Substitutions in a helical minibinder designed against an alpha/beta fold hydrolase

The starting design is a 64-residue, three-helix minibinder modelled on an alpha/beta fold family hydrolase from Pseudomonadota. All structures and effects on binding described here come from computational prediction rather than measurement.

Target sequence: MYVDGVIELNAALITAHPQVYAGLAADDLKTHLDAVRTFLGLCFQVRPDTETFERLLANAAMASWTMTRATPSMTVAVAEGLPKAQVPVLLLYGGKDSLVNVQPSIARARQLNARIQSTVYEHSGHAPFLEEAQRFNHDPATFVESAVAAGKNSD

Starting design: SKYIKKIKNFLDYFNKNFNSKEIKEFVKEQSDRLKSLKDSGASDTDFFLFFAMLLLFFGLFFRV

This is the structural model for those sequences.
Amino acid sequence: MYVDGVIELNAALITAHPQVYAGLAADDLKTHLDAVRTFLGLCFQVRPDTETFERLLANAAMASWTMTRATPSMTVAVAEGLPKAQVPVLLLYGGKDSLVNVQPSIARARQLNARIQSTVYEHSGHAPFLEEAQRFNHDPATFVESAVAAGKNSD
Amino acid sequence: SKYIKKIKNFLDYFNKNFNSKEIKEFVKEQSDRLKSLKDSGASDTDFFLFFAMLLLFFGLFFRV
């Protein structure tokens, strides 16, 4: 299962937020923290309650530089691994996602692996596991489908 | 907590399958964080929010 996954880092698949992406990589602490907060806000069609949002922000701030530095390598691993996947791959996207261009991403993933299955959570942004939690948690694909990762058969 | 296993599976996948310095640094940092949360007696909600953060940044596949 691949939730809101970035298939490739390009303008066709990723919505433009240049100040946010630059800020996530910035050495300046205030710029970086402001970008983390803005990125987190963009994740939701409807922002979660204040306590949940604050705890997510704290979690993101503790990892945000290492995550930003790792993202290009993790994205390459996904694009290289999808053609080699030997198990079913489920893509889950929020239909209101403001970070990932959903239909182009599904189309690109299908080019890489024609056996890809996809589900769109029409009312969710970048966080269907929070925004439509009951549907997400009761979906048999999300419980049984382990993301046998892109790249499992990379040799 | 079931989220501990999900976080471990996430980190183990990237650690085993890729040799990128950036991925190794990320995996090391988050593995240390997971251990610290376990040692502090963190709640199921704490582990869920950690896992949710990983999903928000990477949208990753995971195995149950």

The binder's third helix lays Leu49, Met53, Leu56 and Phe57 on a largely hydrophobic surface that includes target Phe39, Cys43, Leu56, Ala60 and Phe129. Binder Phe14, Ile23, Phe26 and Phe58 gather around target Met67 and Met74. Binder Arg33 hydrogen bonds to target Asn59, binder Asp46 forms a salt bridge with target Arg55, and the two chains meet backbone to backbone at the target's N-terminus. All substitutions are in the binder, and each mutant is made from and compared with the parent, the best design up to that point.

Phe18Tyr with Met53Phe is predicted to stabilize the complex. In a shifted pose, residue 18 moves from target Ala77 to Met74, and binder Phe14 and Ile23 gain contact with target Met67. Phe53 covers the same target Asn59, Ala60 and Ala63 as methionine did, perhaps more snugly with its rigid ring. The gain cannot be assigned to either substitution alone, and both pass into the new parent.

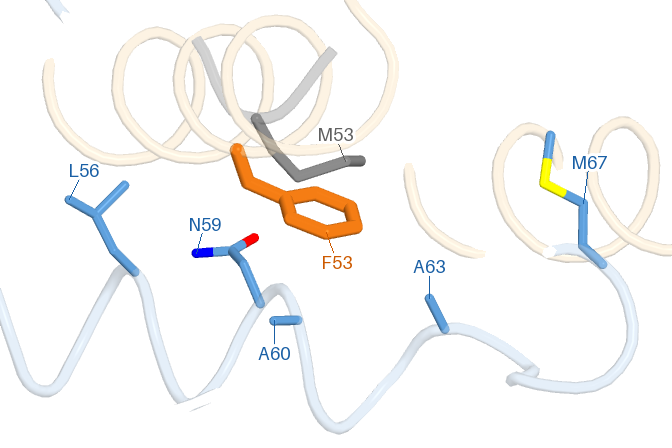
Met53Phe beside target Asn59, Ala60 and Ala63, with the old side chain gray, the new one orange and target residues blue. The close-ups each come from a single predicted structure, whose polar contacts are dashed; the text follows the consensus of the predictions, so the two can differ.

With Leu56Ile and Val64Gln, the modelled interface deteriorates. Ile56 keeps most of leucine's hydrophobic neighbours and adds target Leu40, while Gln64 loses the backbone hydrogen bond to target Met1. Branching near the backbone may suit position 56 less well, although the whole pose also shifts.

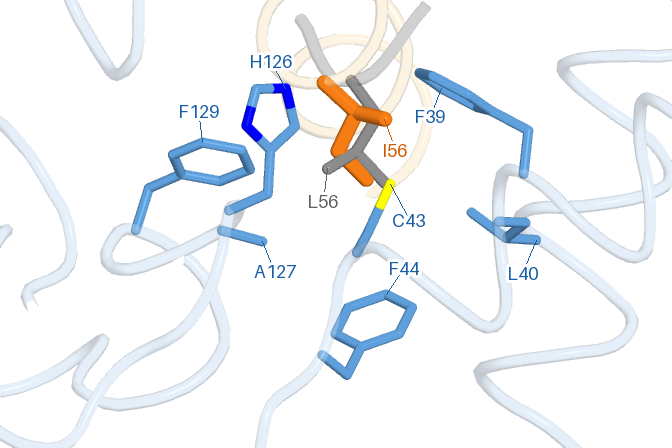
Leu56Ile among target Leu40, Cys43, His126, Ala127 and Phe129.

The mutant carrying Phe14Met, Glu29Met and Arg33Glu scores far below the parent. Met14 reaches target Met74 but no longer Met67. Met29 cannot reproduce glutamate's hydrogen bond to the backbone of target Ser64, and Glu33 loses arginine's bonds to target Asn59, so the second helix probably loses its polar anchoring.

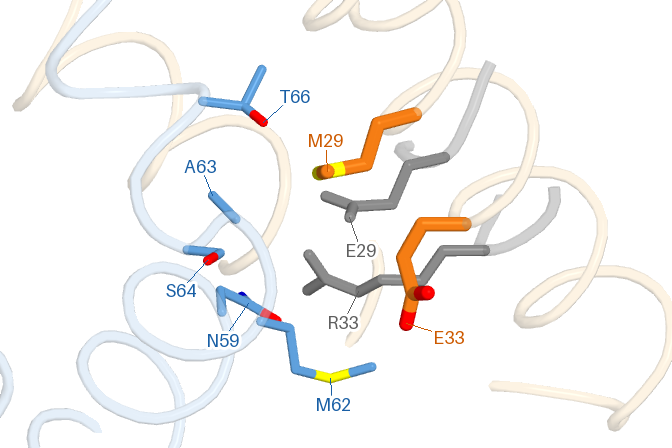
Glu29Met and Arg33Glu near target Asn59, Met62, Ala63 and Ser64.

Ile23Lys, Ala52Arg and Phe61Ser together are expected to hurt greatly, and no reliable binding arrangement emerges. In the parent, Ile23 lies against target Met67 and Met74, Ala52 against target Phe129, and Phe61 against target Thr71 and Met74. Charged or small polar groups are plausibly poor replacements at these mostly nonpolar sites.

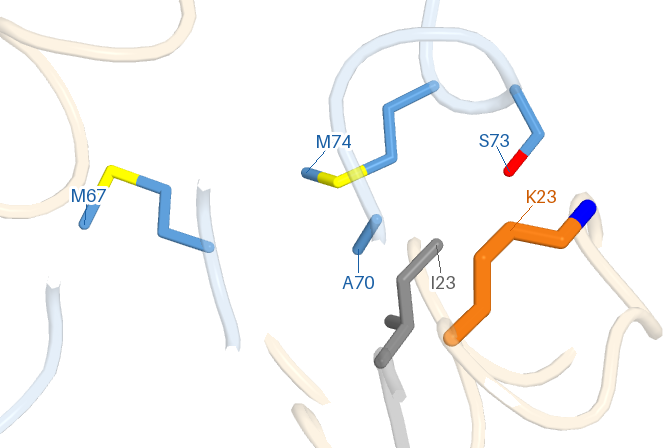
Ile23Lys with target Met67, Ala70, Ser73 and Met74.

Glu29Asp with Asp46Glu is predicted to destabilize the complex strongly, although both keep their charge. Glu46 preserves the salt bridge to target Arg55, but Asp29 loses target Ala63 and Ser64 and only grazes Met62 and Thr66 as the binder moves. Aspartate may be too short to reach the backbone that glutamate bonds.

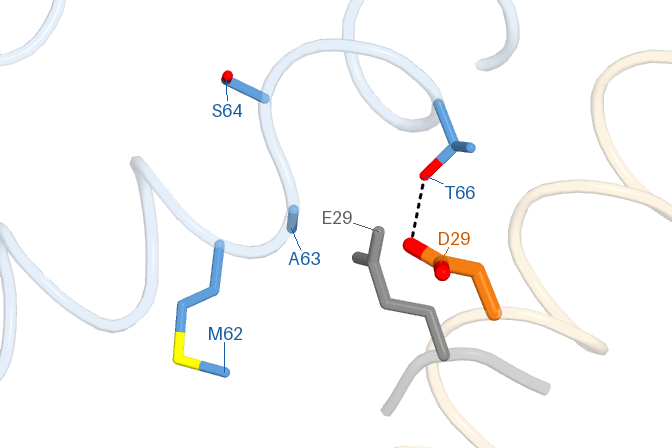
Glu29Asp near target Met62, Ala63, Ser64 and Thr66.

The modelled interface deteriorates sharply with Leu55Thr and Leu56His, leaving the binder's placement uncertain. Both leucines originally touch target Phe129, and binder Leu56 also meets target Cys43, Leu56 and Ala127. A short threonine and a polar imidazole probably cover this hydrophobic patch poorly.

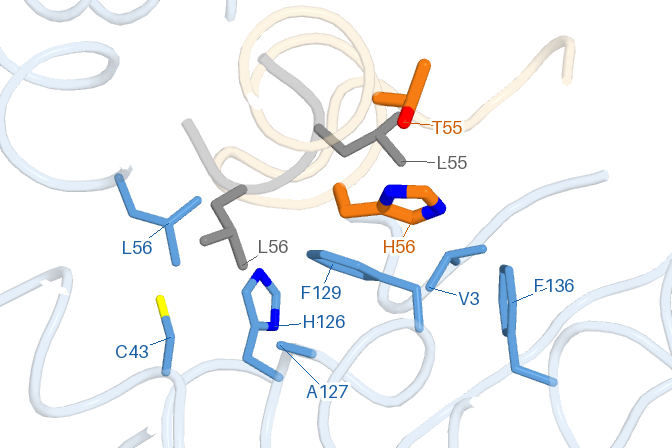
Leu56His and Leu55Thr beside target Cys43, Leu56, His126 and Phe129.

Combining Arg33Gly and Val64Gln gives a mutant that scores well below the parent. Glycine removes the side chain that bonds target Asn59 and rests on Met62, and it may also loosen the helix. In the altered pose, Gln64 leaves target Met1 and merely brushes Leu9.

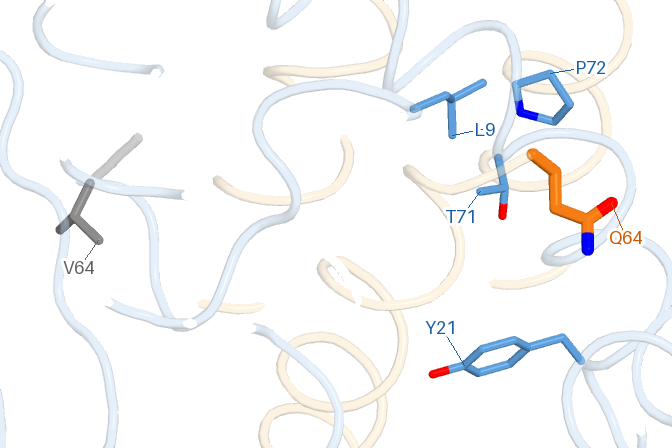
Val64Gln near target Leu9, Tyr21, Thr71 and Pro72, with the old binder superposed on the new pose.

Phe26Tyr, Phe50Thr and Phe53Val are expected to hurt considerably. Tyr26 adds target Thr66 and Ala70, Thr50 gains a hydrogen bond to target Asn59, and Val53 trades target Ala63 for Met67. These new contacts do not explain the decline, which may reflect the bulk lost with two phenylalanines and the accompanying change of pose.

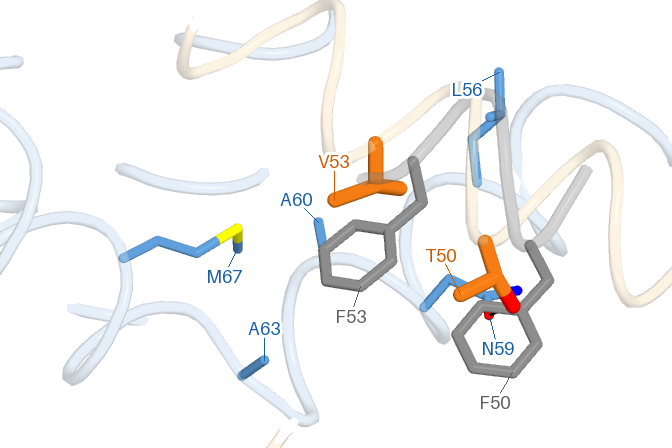
Phe53Val and Phe50Thr near target Asn59, Ala60, Ala63 and Met67.

Phe18 having become tyrosine in the parent, the next mutant carries Tyr18Ile, Phe26Trp and Leu60Val, and it is predicted to destabilize the complex. Ile18 touches target Ala77 instead of Met74, while Trp26 spreads over target Thr66, Met67, Ala70 and Met74. Val60 loses leucine's packing on target Val6 and its backbone bond to Tyr2. The broader footprint of tryptophan apparently fails to offset a looser hold on the target's N-terminus.

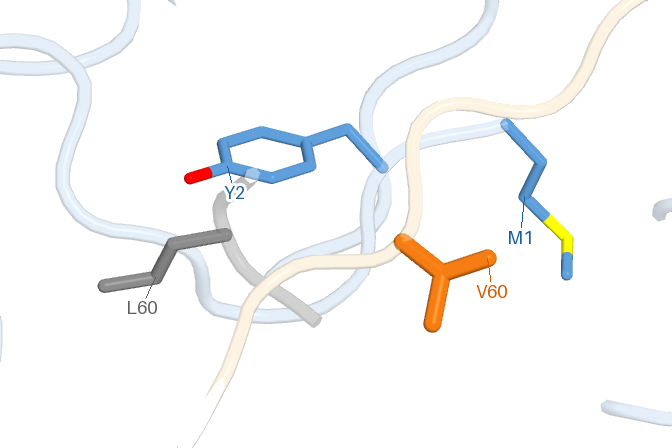
Leu60Val beside target Met1 and Tyr2, with the old binder superposed on the new pose.

With Phe14Leu, Phe58Gln and Phe62Trp, the modelled interface deteriorates markedly. The binder repositions, bringing Trp62 onto target Val6 and Gln58 onto target Tyr2. Residues 14 and 58 both lose target Met67, which suggests that their aromatic rings help hold that methionine.

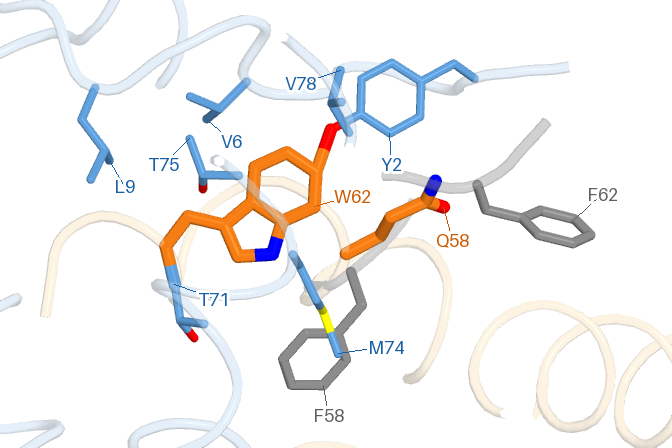
Phe62Trp and Phe58Gln near target Tyr2, Val6 and Met74, with the old binder superposed on the new pose.

Phe53Ile with Val64Ala scores about level with the parent, which is retained. Ile53 keeps target Asn59 and Ala60 and exchanges Ala63 for target Leu56, while Ala64 lets go of target Met1 in a shifted pose. Position 53 thus seems able to accept a sizeable aliphatic group, and the terminal contact appears dispensable here.

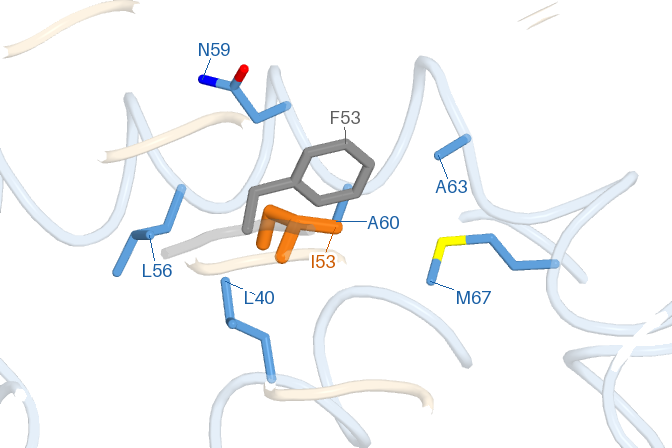
Phe53Ile among target Leu56, Asn59, Ala60 and Ala63.

Leu55Gln, Phe58Trp and Phe62Tyr are expected to hurt. Gln55 stays on target Phe129 and Tyr62 finds target Met74, but Trp58 loses target Thr68 and hardly reaches Met67. Binder Phe14 and Ile23 also leave that methionine, so the larger ring may fit poorly in the space phenylalanine occupies.

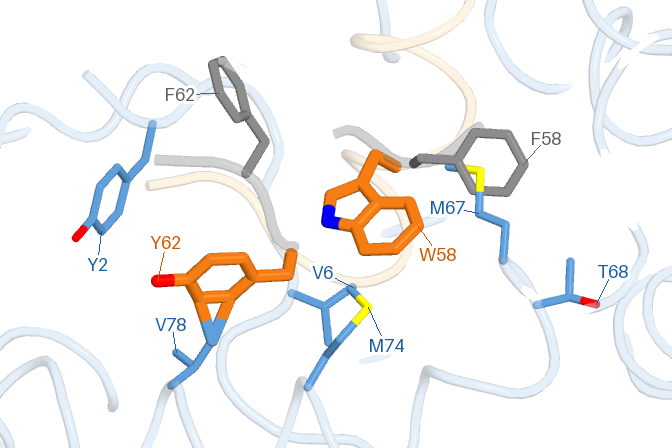
Phe58Trp and Phe62Tyr near target Tyr2, Met67, Thr68 and Met74.

With Leu55Arg, Leu60Pro and Val64Gln, the modelled interface improves. Arg55 retains target Phe129 and extends to Phe136, plausibly because its long chain and flat, charged tip suit aromatic rings. Pro60 lies along target Asp4, Gly5 and Val6 and makes a backbone hydrogen bond with Val6, while Gln64 this time keeps the bond to target Met1. The pose holds, and binder Leu56 gains a backbone bond to target His126. The individual contributions are unresolved, and all three substitutions are carried into the new parent.

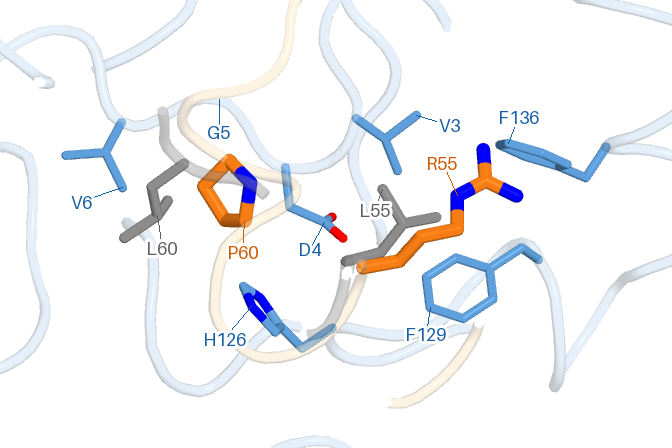
Leu60Pro and Leu55Arg beside target Asp4, Gly5, Val6, Phe129 and Phe136.

The reversions Phe53Met and Gln64Val are predicted to destabilize the complex. Val64 contacts target Met1 just as glutamine does, whereas Met53 keeps target Asn59 and Ala60 but loses Ala63. Methionine's flexibility may be a drawback, though the contacts alone are inconclusive, since isoleucine also lost target Ala63 in a mutant with no net penalty.

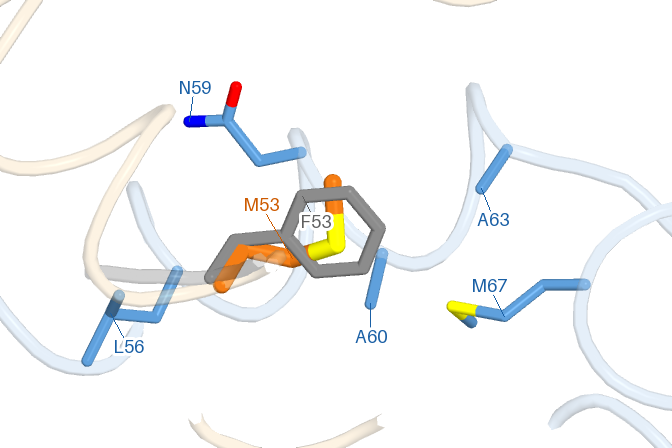
Phe53Met near target Leu56, Asn59, Ala60 and Ala63.

The Ile23Gln and Phe58His mutant scores below the parent. Gln23 keeps target Met74 but gives up Met67 and Ala70, and His58 keeps target Met67 but gives up Thr68. Both side chains are more polar, which probably weakens the hydrophobic cluster around the two methionines.

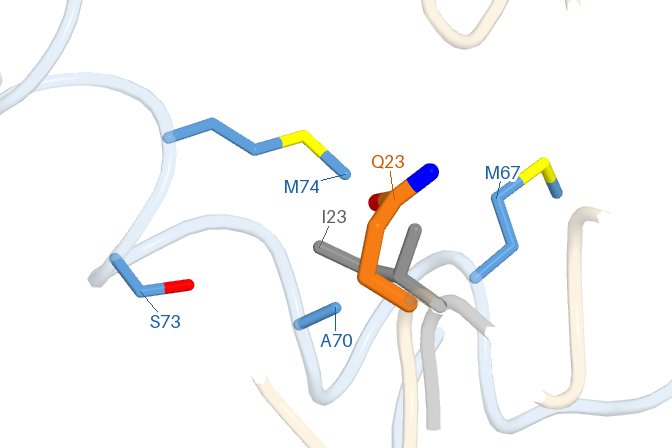
Ile23Gln with target Met67, Ala70, Ser73 and Met74.

Ile23Ala, Phe26Trp and Phe53Met are together expected to hurt. Ala23 loses both target methionines and only skims Ala70, and Met53 again misses target Ala63. Trp26 adds target Thr66 but seemingly cannot make up for the packing lost nearby.

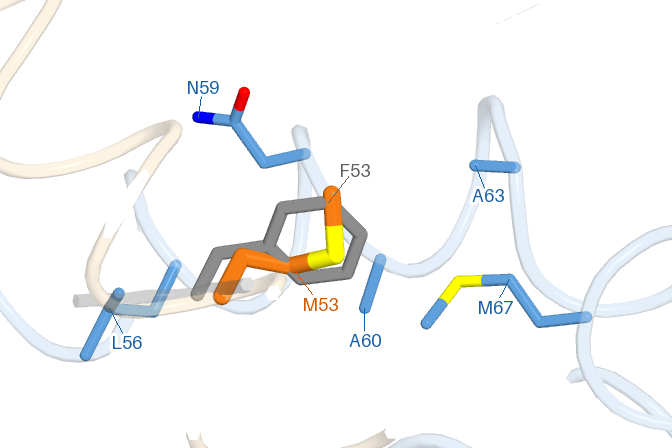
Phe53Met beside target Asn59, Ala60, Ala63 and Met67.

Phe14Glu, Arg55Gln and Phe61Tyr are predicted to destabilize the complex severely. Glu14 scarcely meets target Met67 and Met74, and its charge is probably unwelcome beside them. Gln55 gains a hydrogen bond to the backbone of target Val3 but loses Phe136, while Tyr61 exchanges target Val6 and Thr71 for Thr75.

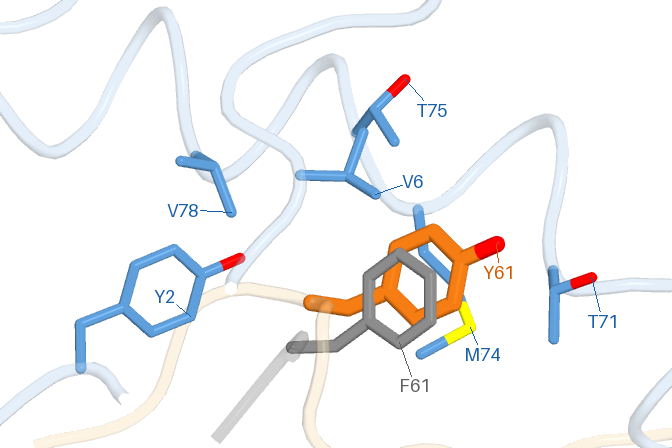
Phe61Tyr near target Val6, Thr71, Met74 and Thr75.

The best design overall carries Phe18Tyr, Met53Phe, Leu55Arg, Leu60Pro and Val64Gln. It scores far above the starting design, and its interface is predicted with confidence.

Final design: SKYIKKIKNFLDYFNKNYNSKEIKEFVKEQSDRLKSLKDSGASDTDFFLFFAFLRLFFGPFFRQ

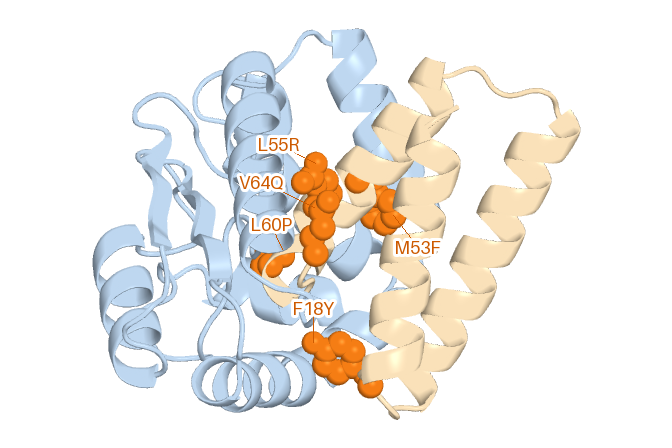
The final complex, with the target pale blue, the binder pale orange and side chains that differ from the start as orange spheres.

Because substitutions were always tested in groups, preferences at single positions remain inferences. The predictions favor hydrophobic cover for target Met67 and Met74, supplied by binder Phe14, Tyr18, Ile23, Phe26, Phe58 and Phe61. On the third helix they favor a bulky nonpolar residue at 53, phenylalanine or possibly isoleucine, over target Asn59 and Ala60, together with leucine at 56 against target Cys43 and Phe129. Binder Arg55, reaching target Phe129 and Phe136, is favored in combination with Pro60 along the target's N-terminal loop, while position 64 appears less particular.

The favored polar contacts use the long side chains of binder Glu29 and Arg33 to reach target Ser64 and Asn59, with binder Asp46 opposite target Arg55. The predictions argue against shortening residues 29 and 33, placing polar or charged groups at 14, 23, 56 or 58, and enlarging the rings at 26 or 58 merely to add contact.